User: The target is a DUF2187 domain-containing protein from Enterococcus, or possibly one domain of it: MASTYGFKSPQPSSLGERFSIGQEVFFEYNQETQLGIVKNKLNNSAIVKIIKSETEDLIDFTTVISYGDLVEPIM

The starting minibinder is: SMEDKRTVKLVVDGLLMIHEEAKKQGGISKELAREFISLAENHIKMFFKKGKKIHAYIIMNTGVNLLLDLGEEKLAKQLEKHFKENS

Predicted complex (target, then binder):
């Protein structure tokens, strides 16, 4: 059972259950509020594509943001 | 520039690939950690030399959060420190 010592393997996290792939999210990044879309979910972070930013160079980049730093938009 | 944006995308994709390999192995080996840190730190330094703080920031932040996702707090602090030292 060599894989059992791999408790380092990602476990499903309830932190990510609040967020859906394709969901728009707000987060602070480079001292600005960014709007992004969740592209995928990791254990403690989401992979996010920036779709709106006051800093043009950030638009369309994919980055990784901790779930605790994501803000859900008002429905 | 389009070249700088493309370079950042390649670096981010490389970091994601190493992260995925680490997940498959059940953690980040010393070899994978060295590859991850070298890829991130070399490009952070390069972008600071070009005056491209935003590009360096993207790489640093992505790398830090990927390392924290793997539970590698010490490596994440090392990468953040490298960014700060070059800024």
């Amino acid at each position: 059972m060599a894989s059992t010592y791999g408790f380092k393997s990602p476990q499903p996290s309830s932190l990510g259950e609040r967020f859906s792939i394709g969901q728009e999210v707000f987060f602070e990044y480079n001292q600005e509020t960014q709007l992004g879309i969740v592209k995928n979910k990791l254990n403690n972070s989401a992979i996010v594509k920036i779709i709106k930013s006051e800093t043009e160079d950030l638009i369309d980049f994919t980055t990784v943001i901790s779930y605790g730093d994501l803000v859900e938009p008002i429905m | 520039s389009m070249e700088d944006k493309r370079t950042v995308k390649l670096v981010v994709d490389g970091l994601l690939m190493i992260h995925e390999e680490a997940k498959k192995q059940g953690g980040i080996s010393k070899e994978l950690a060295r590859e991850f840190i070298s890829l991130a730190e070399n490009h952070i330094k390069m972008f600071f030399k070009k005056g491209k703080k935003i590009h360096a920031y993207i790489i640093m932040n992505t790398g830090v959060n990927l390392l924290l996702d793997l539970g590698e707090e010490k490596l994440a602090k090392q990468l953040e420190k490298h960014f700060k030292e070059n800024s």

How does it sit on the target?

Reply: Every structure and binding outcome here is computed, with nothing measured in an assay. The binder docks through its first and third helices. From the first, Lys5 and Val8 lie against target Phe61, Leu16 meets target Ile47, and His19 meets target Leu42. From the third, Ile54 and Ile58 cover target Leu58, while Tyr57 and Asn61 touch target Tyr29. Farther along, binder Thr62, Asn65 and Leu66 gather around target Val64, and binder Asp69 reaches a target loop.

User: Binder Asp69 touches Leu42 and Asn43 in that loop and hydrogen-bonds to the backbone of target Asn43 and Asn44. Would proline in place of Asp69 bind better or worse than the starting design?

Reply: Far worse, by prediction, so the start remains the incumbent, our best design so far. No reliable pose emerges. Proline lacks the hydrogen-bonding carboxylate and may also distort the helix.

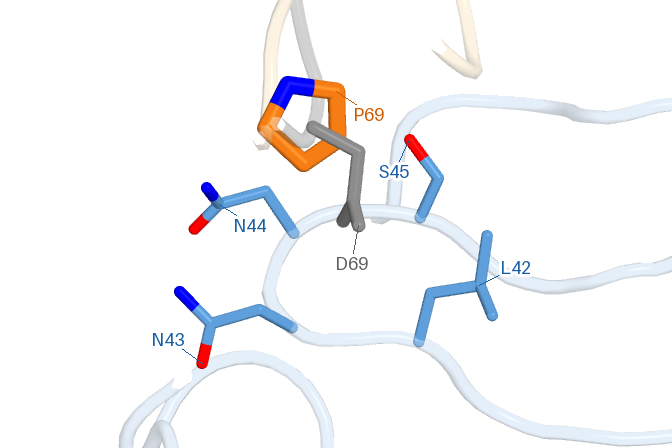
Proline (orange) in place of Asp69 (gray), overlaid on the earlier pose, with target Leu42, Asn43, Asn44 and Ser45 in blue. The close-ups each come from a single predicted structure, whose polar contacts are dashed; the description keeps to bonds found in a majority of the models.

User: Would you expect leucine in place of the same Asp69 to destabilise the complex?

Reply: Yes, the complex is predicted to be less stable. Its arrangement is uncertain, but leucine suits helices, which points toward the loss of polar contacts as the cause.

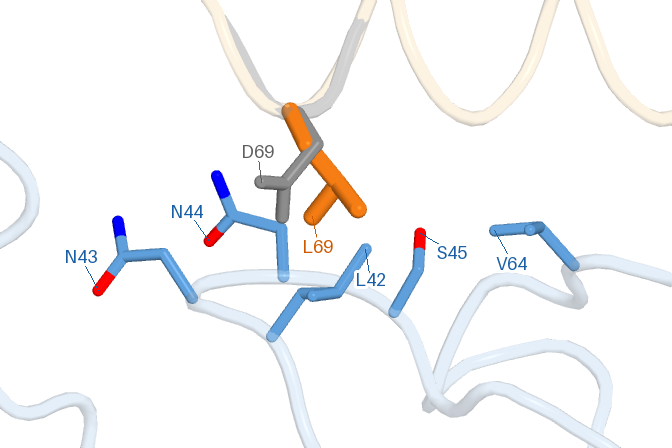
Leucine in place of Asp69, overlaid on the earlier pose near target Leu42, Asn43 and Asn44.

User: Binder Ile58 rests against target Leu58 and Phe61. Does tryptophan in place of Ile58 retain, exceed or fall short of the incumbent's binding?

Reply: It falls short in the prediction, with no dependable placement. The large indole ring probably needs more room than this hydrophobic patch offers.

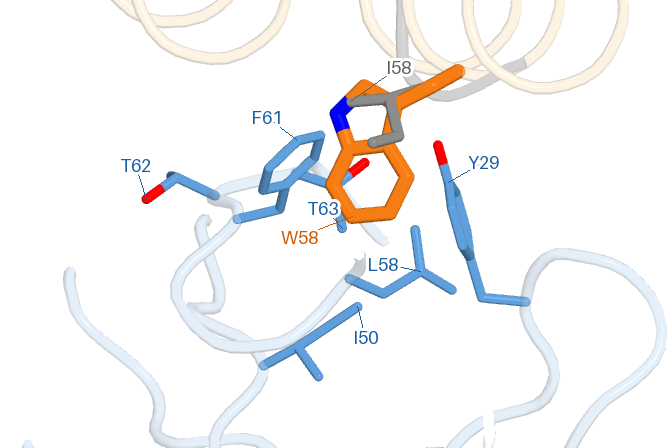
Tryptophan in place of Ile58, with target Tyr29, Leu58 and Phe61.

User: Back at the target loop, can asparagine in place of binder Asp69 out-bind the incumbent?

Reply: No, it is predicted to fall short, and its contacts are unresolved. Asparagine is similar in size but trades an oxygen for an NH2 group, so the loop may prefer a charged hydrogen-bond acceptor.

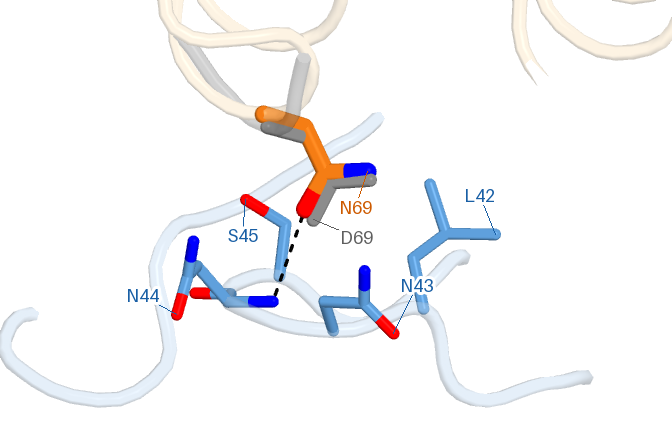
Asparagine in place of Asp69, with target Leu42, Asn43 and Asn44.

User: Binder Lys9 only grazes target Phe61. Would arginine in place of Lys9 hurt how the binder sticks?

Reply: No, the prediction shows no real effect, and lysine stays. Arginine brushes target Asp60 and Phe61, apparently too lightly to matter.

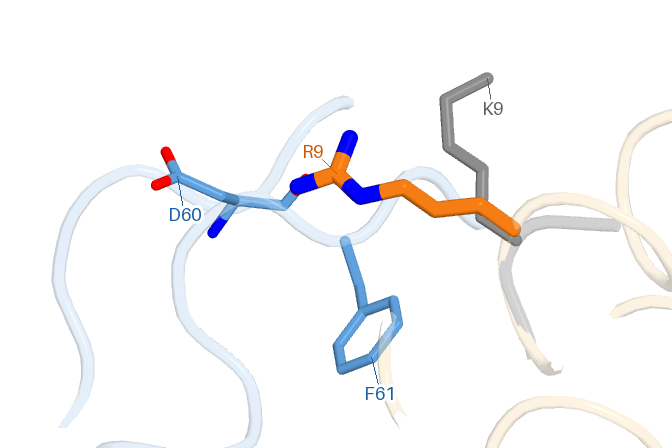
Arginine in place of Lys9, with target Asp60 and Phe61.

User: Binder Lys5 lies on target Phe61 and hydrogen-bonds to the backbone of target Ile59. Would isoleucine in place of Lys5 be worth keeping?

Reply: No, predicted binding declines with it. The pose is uncertain, but this shorter, nonpolar side chain cannot supply the hydrogen bond, which may explain the loss.

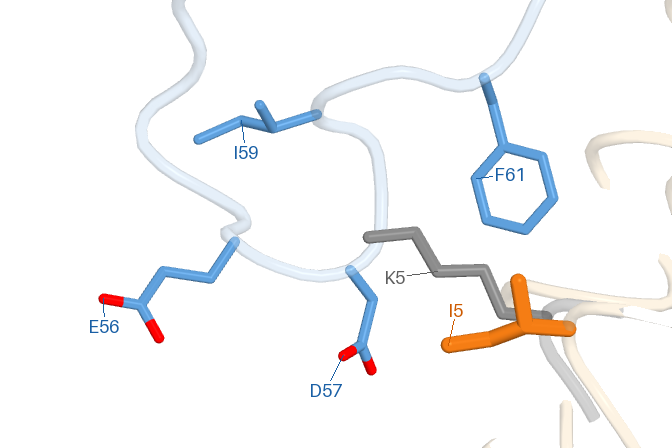
Isoleucine in place of Lys5, with target Asp57, Ile59 and Phe61.

User: Binder Leu16 contacts target Ile47. Would glycine in place of Leu16 bind better or worse than the incumbent?

Reply: Far worse, as modelled, and without a trustworthy pose. Glycine removes the hydrophobic side chain and probably loosens the first helix too.

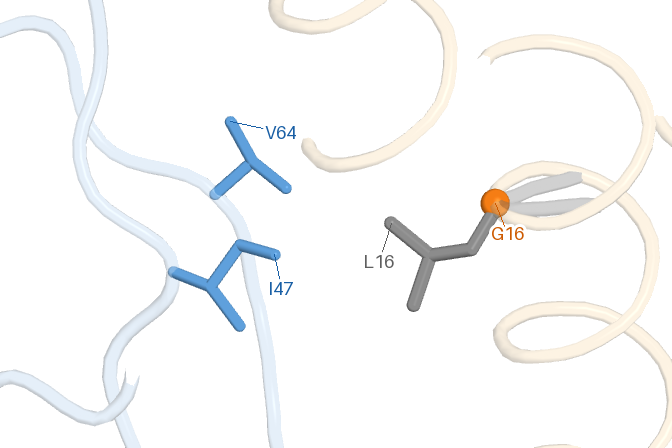
Glycine in place of Leu16, overlaid on the earlier pose near target Ile47 and Val64.

User: Would you expect phenylalanine in place of that Leu16 to destabilise the complex?

Reply: Yes, the complex is expected to be destabilised. The ring's contacts cannot be assigned, but hydrophobicity alone seems insufficient: leucine's size and shape may fit target Ile47 better.

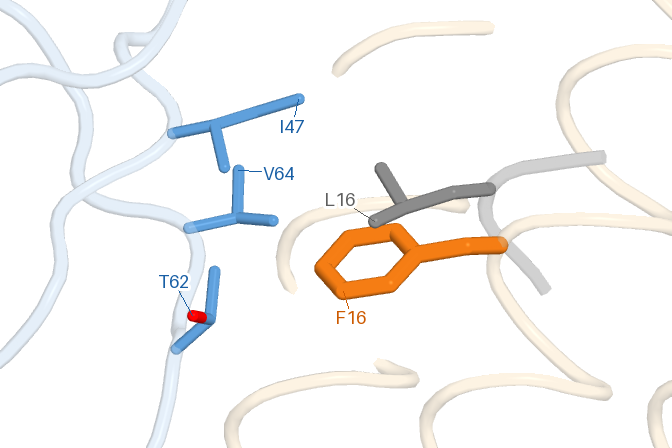
Phenylalanine in place of Leu16, with target Ile47, Thr62 and Val64.

User: Binder Leu66 sits against target Val64. Does methionine in place of Leu66 retain, exceed or fall short of the incumbent's binding?

Reply: Its computed binding falls short, and its docking is unclear. Flexible, unbranched methionine may cover that valine less snugly.

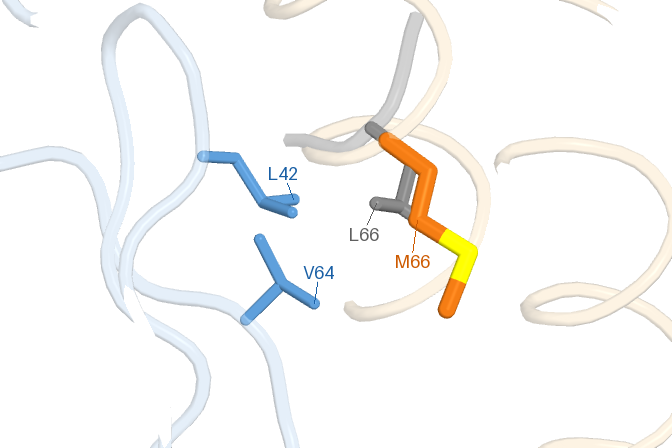
Methionine in place of Leu66, with target Leu42 and Val64.

User: Binder Thr62 hydrogen-bonds to target Thr63 and touches target Val64. Can histidine in place of Thr62 out-bind the incumbent?

Reply: No, it is predicted to fall far short. There is no reliable structure to inspect, but the ring could crowd the target strand and disrupt the bond that threonine makes.

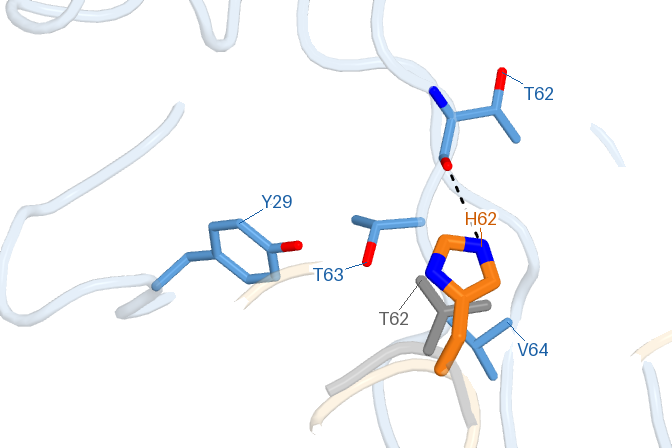
Histidine in place of binder Thr62, with target Tyr29, Thr63 and Val64.

User: Return to binder Lys5, which contacts target Ile59 and Phe61. Would arginine in place of Lys5 hurt binding?

Reply: No, it is predicted to help, and this mutant becomes the incumbent. Arginine keeps both contacts and adds a hydrogen bond to the backbone of target Asp57. Its broad guanidinium group probably bridges backbone carbonyls more readily than lysine's single amine.

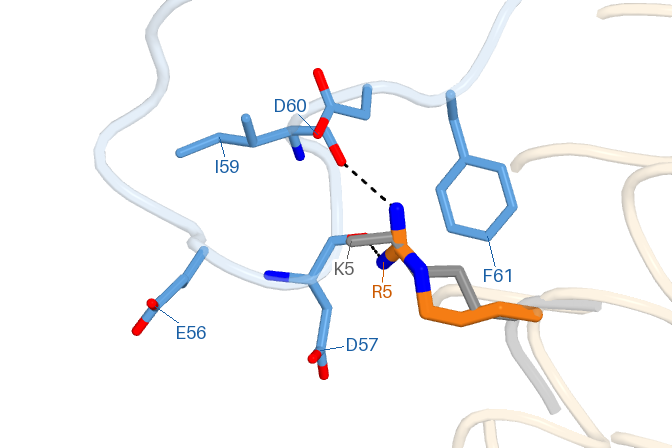
Arginine in place of Lys5, with target Asp57, Ile59 and Phe61.

User: Given those contacts, would histidine in place of binder Arg5 be worth keeping?

Reply: No, predicted binding declines sharply. Histidine still lies against target Phe61 but loses the bonds to target Asp57 and Ile59, probably for lack of reach. Like isoleucine, it suggests that this position needs a long hydrogen-bond donor.

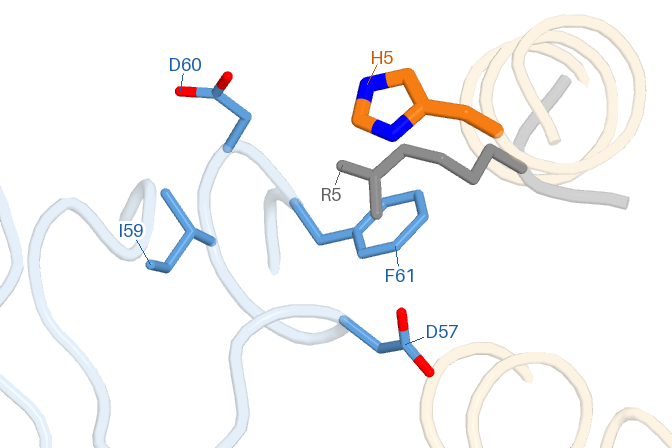
Histidine in place of Arg5, with target Asp57, Ile59 and Phe61.

User: With Arg5 in the binder, would methionine in place of Leu66, beside target Val64, bind better or worse than the incumbent?

Reply: Far worse, according to the prediction. Methionine still touches target Val64, so the contacts do not explain the drop. Leucine is favored in both backgrounds.

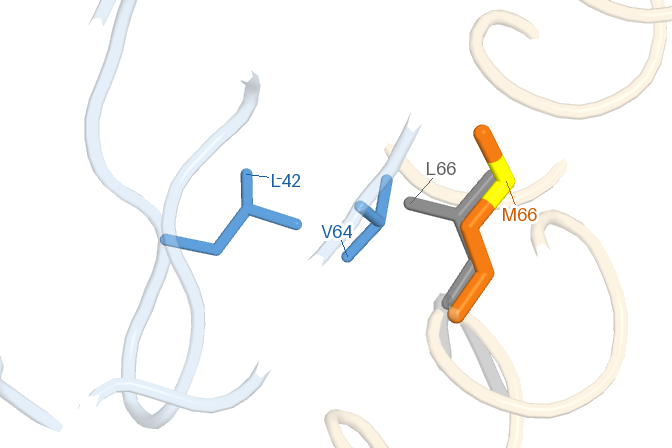
Methionine in place of Leu66, with target Leu42 and Val64.

User: Would you expect valine in place of binder Ile58, which meets target Leu58 and Phe61, to destabilise the complex?

Reply: No, the complex is predicted to be much more stable, and Val58 joins Arg5 in the incumbent. Valine keeps target Phe61 but gives up target Leu58. Elsewhere, binder Ile54 gains contact with target Asp57, and binder Asp69 gains a backbone hydrogen bond with target Asn44. A smaller side chain may let the helix settle better, consistent with the tryptophan result.

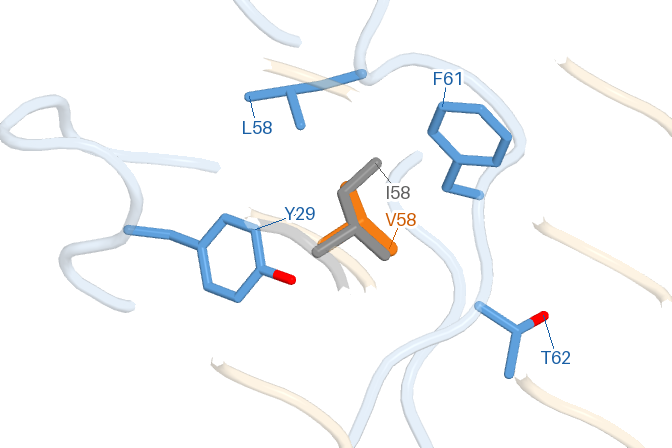
Valine in place of Ile58, with target Tyr29, Leu58 and Phe61.

User: Binder Asn61 leans on target Tyr29. Does valine in place of Asn61 retain, exceed or fall short of the incumbent's binding?

Reply: It exceeds it in the prediction, so this mutation is carried forward too. Valine still meets target Tyr29, and binder Val12 gains contact with target Thr62. The contacts just gained by binder Ile54 and Asp69 disappear, as does that between binder Thr62 and target Val64. A nonpolar partner for the aromatic ring plausibly outweighs those losses.

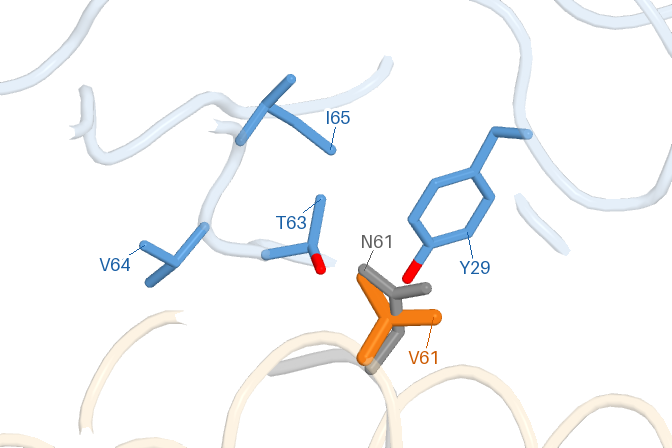
Valine in place of Asn61, with target Tyr29, Thr63 and Ile65.

User: Binder Val12 now touches target Thr62. Can alanine in place of Val12 out-bind the incumbent?

Reply: No, its modelled binding falls short. Alanine makes no lasting target contact. Binder His55 picks up target Phe61, but binder Lys9 loses its contact with that ring, and binder Ile54 leaves target Thr55. Valine's bulk may help seat both helices.

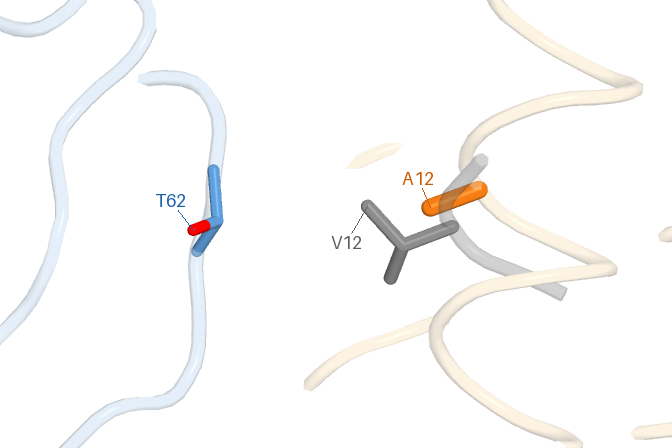
Alanine in place of Val12, with target Thr62.

User: Would arginine in place of binder Leu66, the neighbor of target Val64, hurt how the binder sticks?

Reply: Yes, it is predicted to hurt badly. The binder docks differently, and arginine finds no consistent partner on the target. Burying a charge against valine is probably too costly.

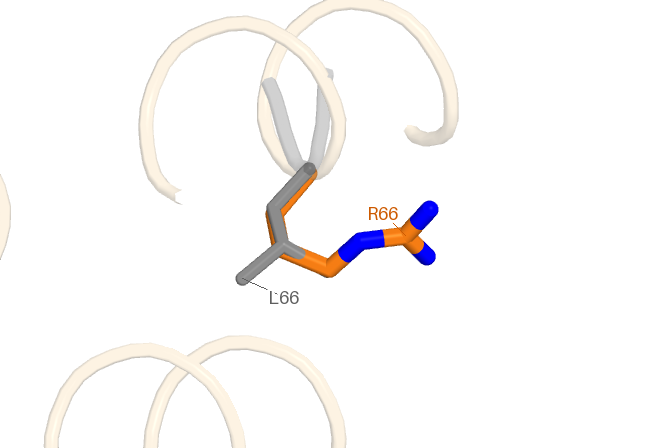
Arginine in place of Leu66, with the earlier binder overlaid on the mutant's pose and no target residue near enough to draw.

User: Would tryptophan in place of that same Leu66 be worth keeping?

Reply: No, predicted binding declines steeply, and no convincing pose emerges. Tryptophan is hydrophobic but probably too bulky for the space beside target Val64.

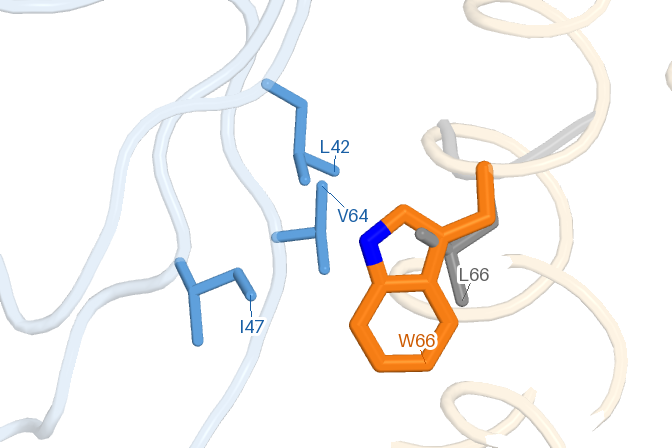
Tryptophan in place of Leu66, overlaid on the earlier pose near target Leu42, Ile47 and Val64.

User: Which design comes out best overall?

Reply: The one with arginine in place of Lys5, valine in place of Ile58 and valine in place of Asn61. It is predicted to bind far better than the start, with a confidently modelled interface. Its sequence is: SMEDRRTVKLVVDGLLMIHEEAKKQGGISKELAREFISLAENHIKMFFKKGKKIHAYVIMVTGVNLLLDLGEEKLAKQLEKHFKENS

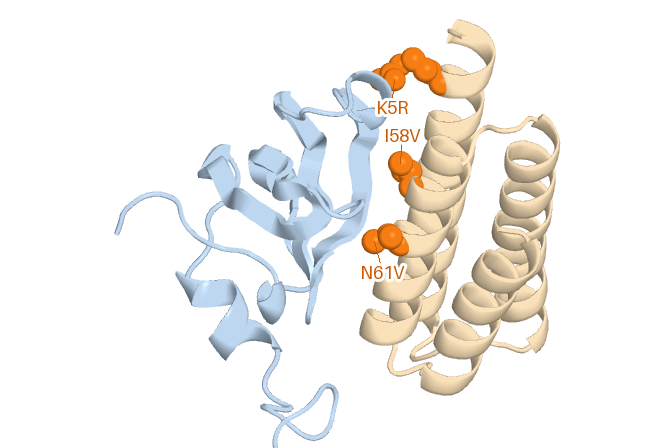
The final complex, with the target pale blue, the binder pale orange and the side chains changed from the start as orange spheres.

User: What does this target want from a binder?

Reply: The predictions favor compact hydrophobic side chains flanked by hydrogen bonds to the backbone of target loops. At one end, binder Arg5 reaches target Asp57 and Ile59 while lying on target Phe61. At the other, binder Asp69 engages target Asn43 and Asn44.

Between them, the favored binder residues are Val58 against target Phe61, Val61 against target Tyr29, Val12 against target Thr62, Leu16 against target Ile47 and Leu66 against target Val64. Small, polar binder Thr62 bonds to target Thr63. Binder Tyr57 and Asn65 also bond to the target backbone, though no mutant tests their importance.

On the binder, the predictions disfavor rings at positions 16, 58, 62 and 66, methionine or arginine at 66, and trimming the side chains at 12 or 16. They also argue against shortening position 5 or giving up the carboxylate at 69, even for the closely related amide.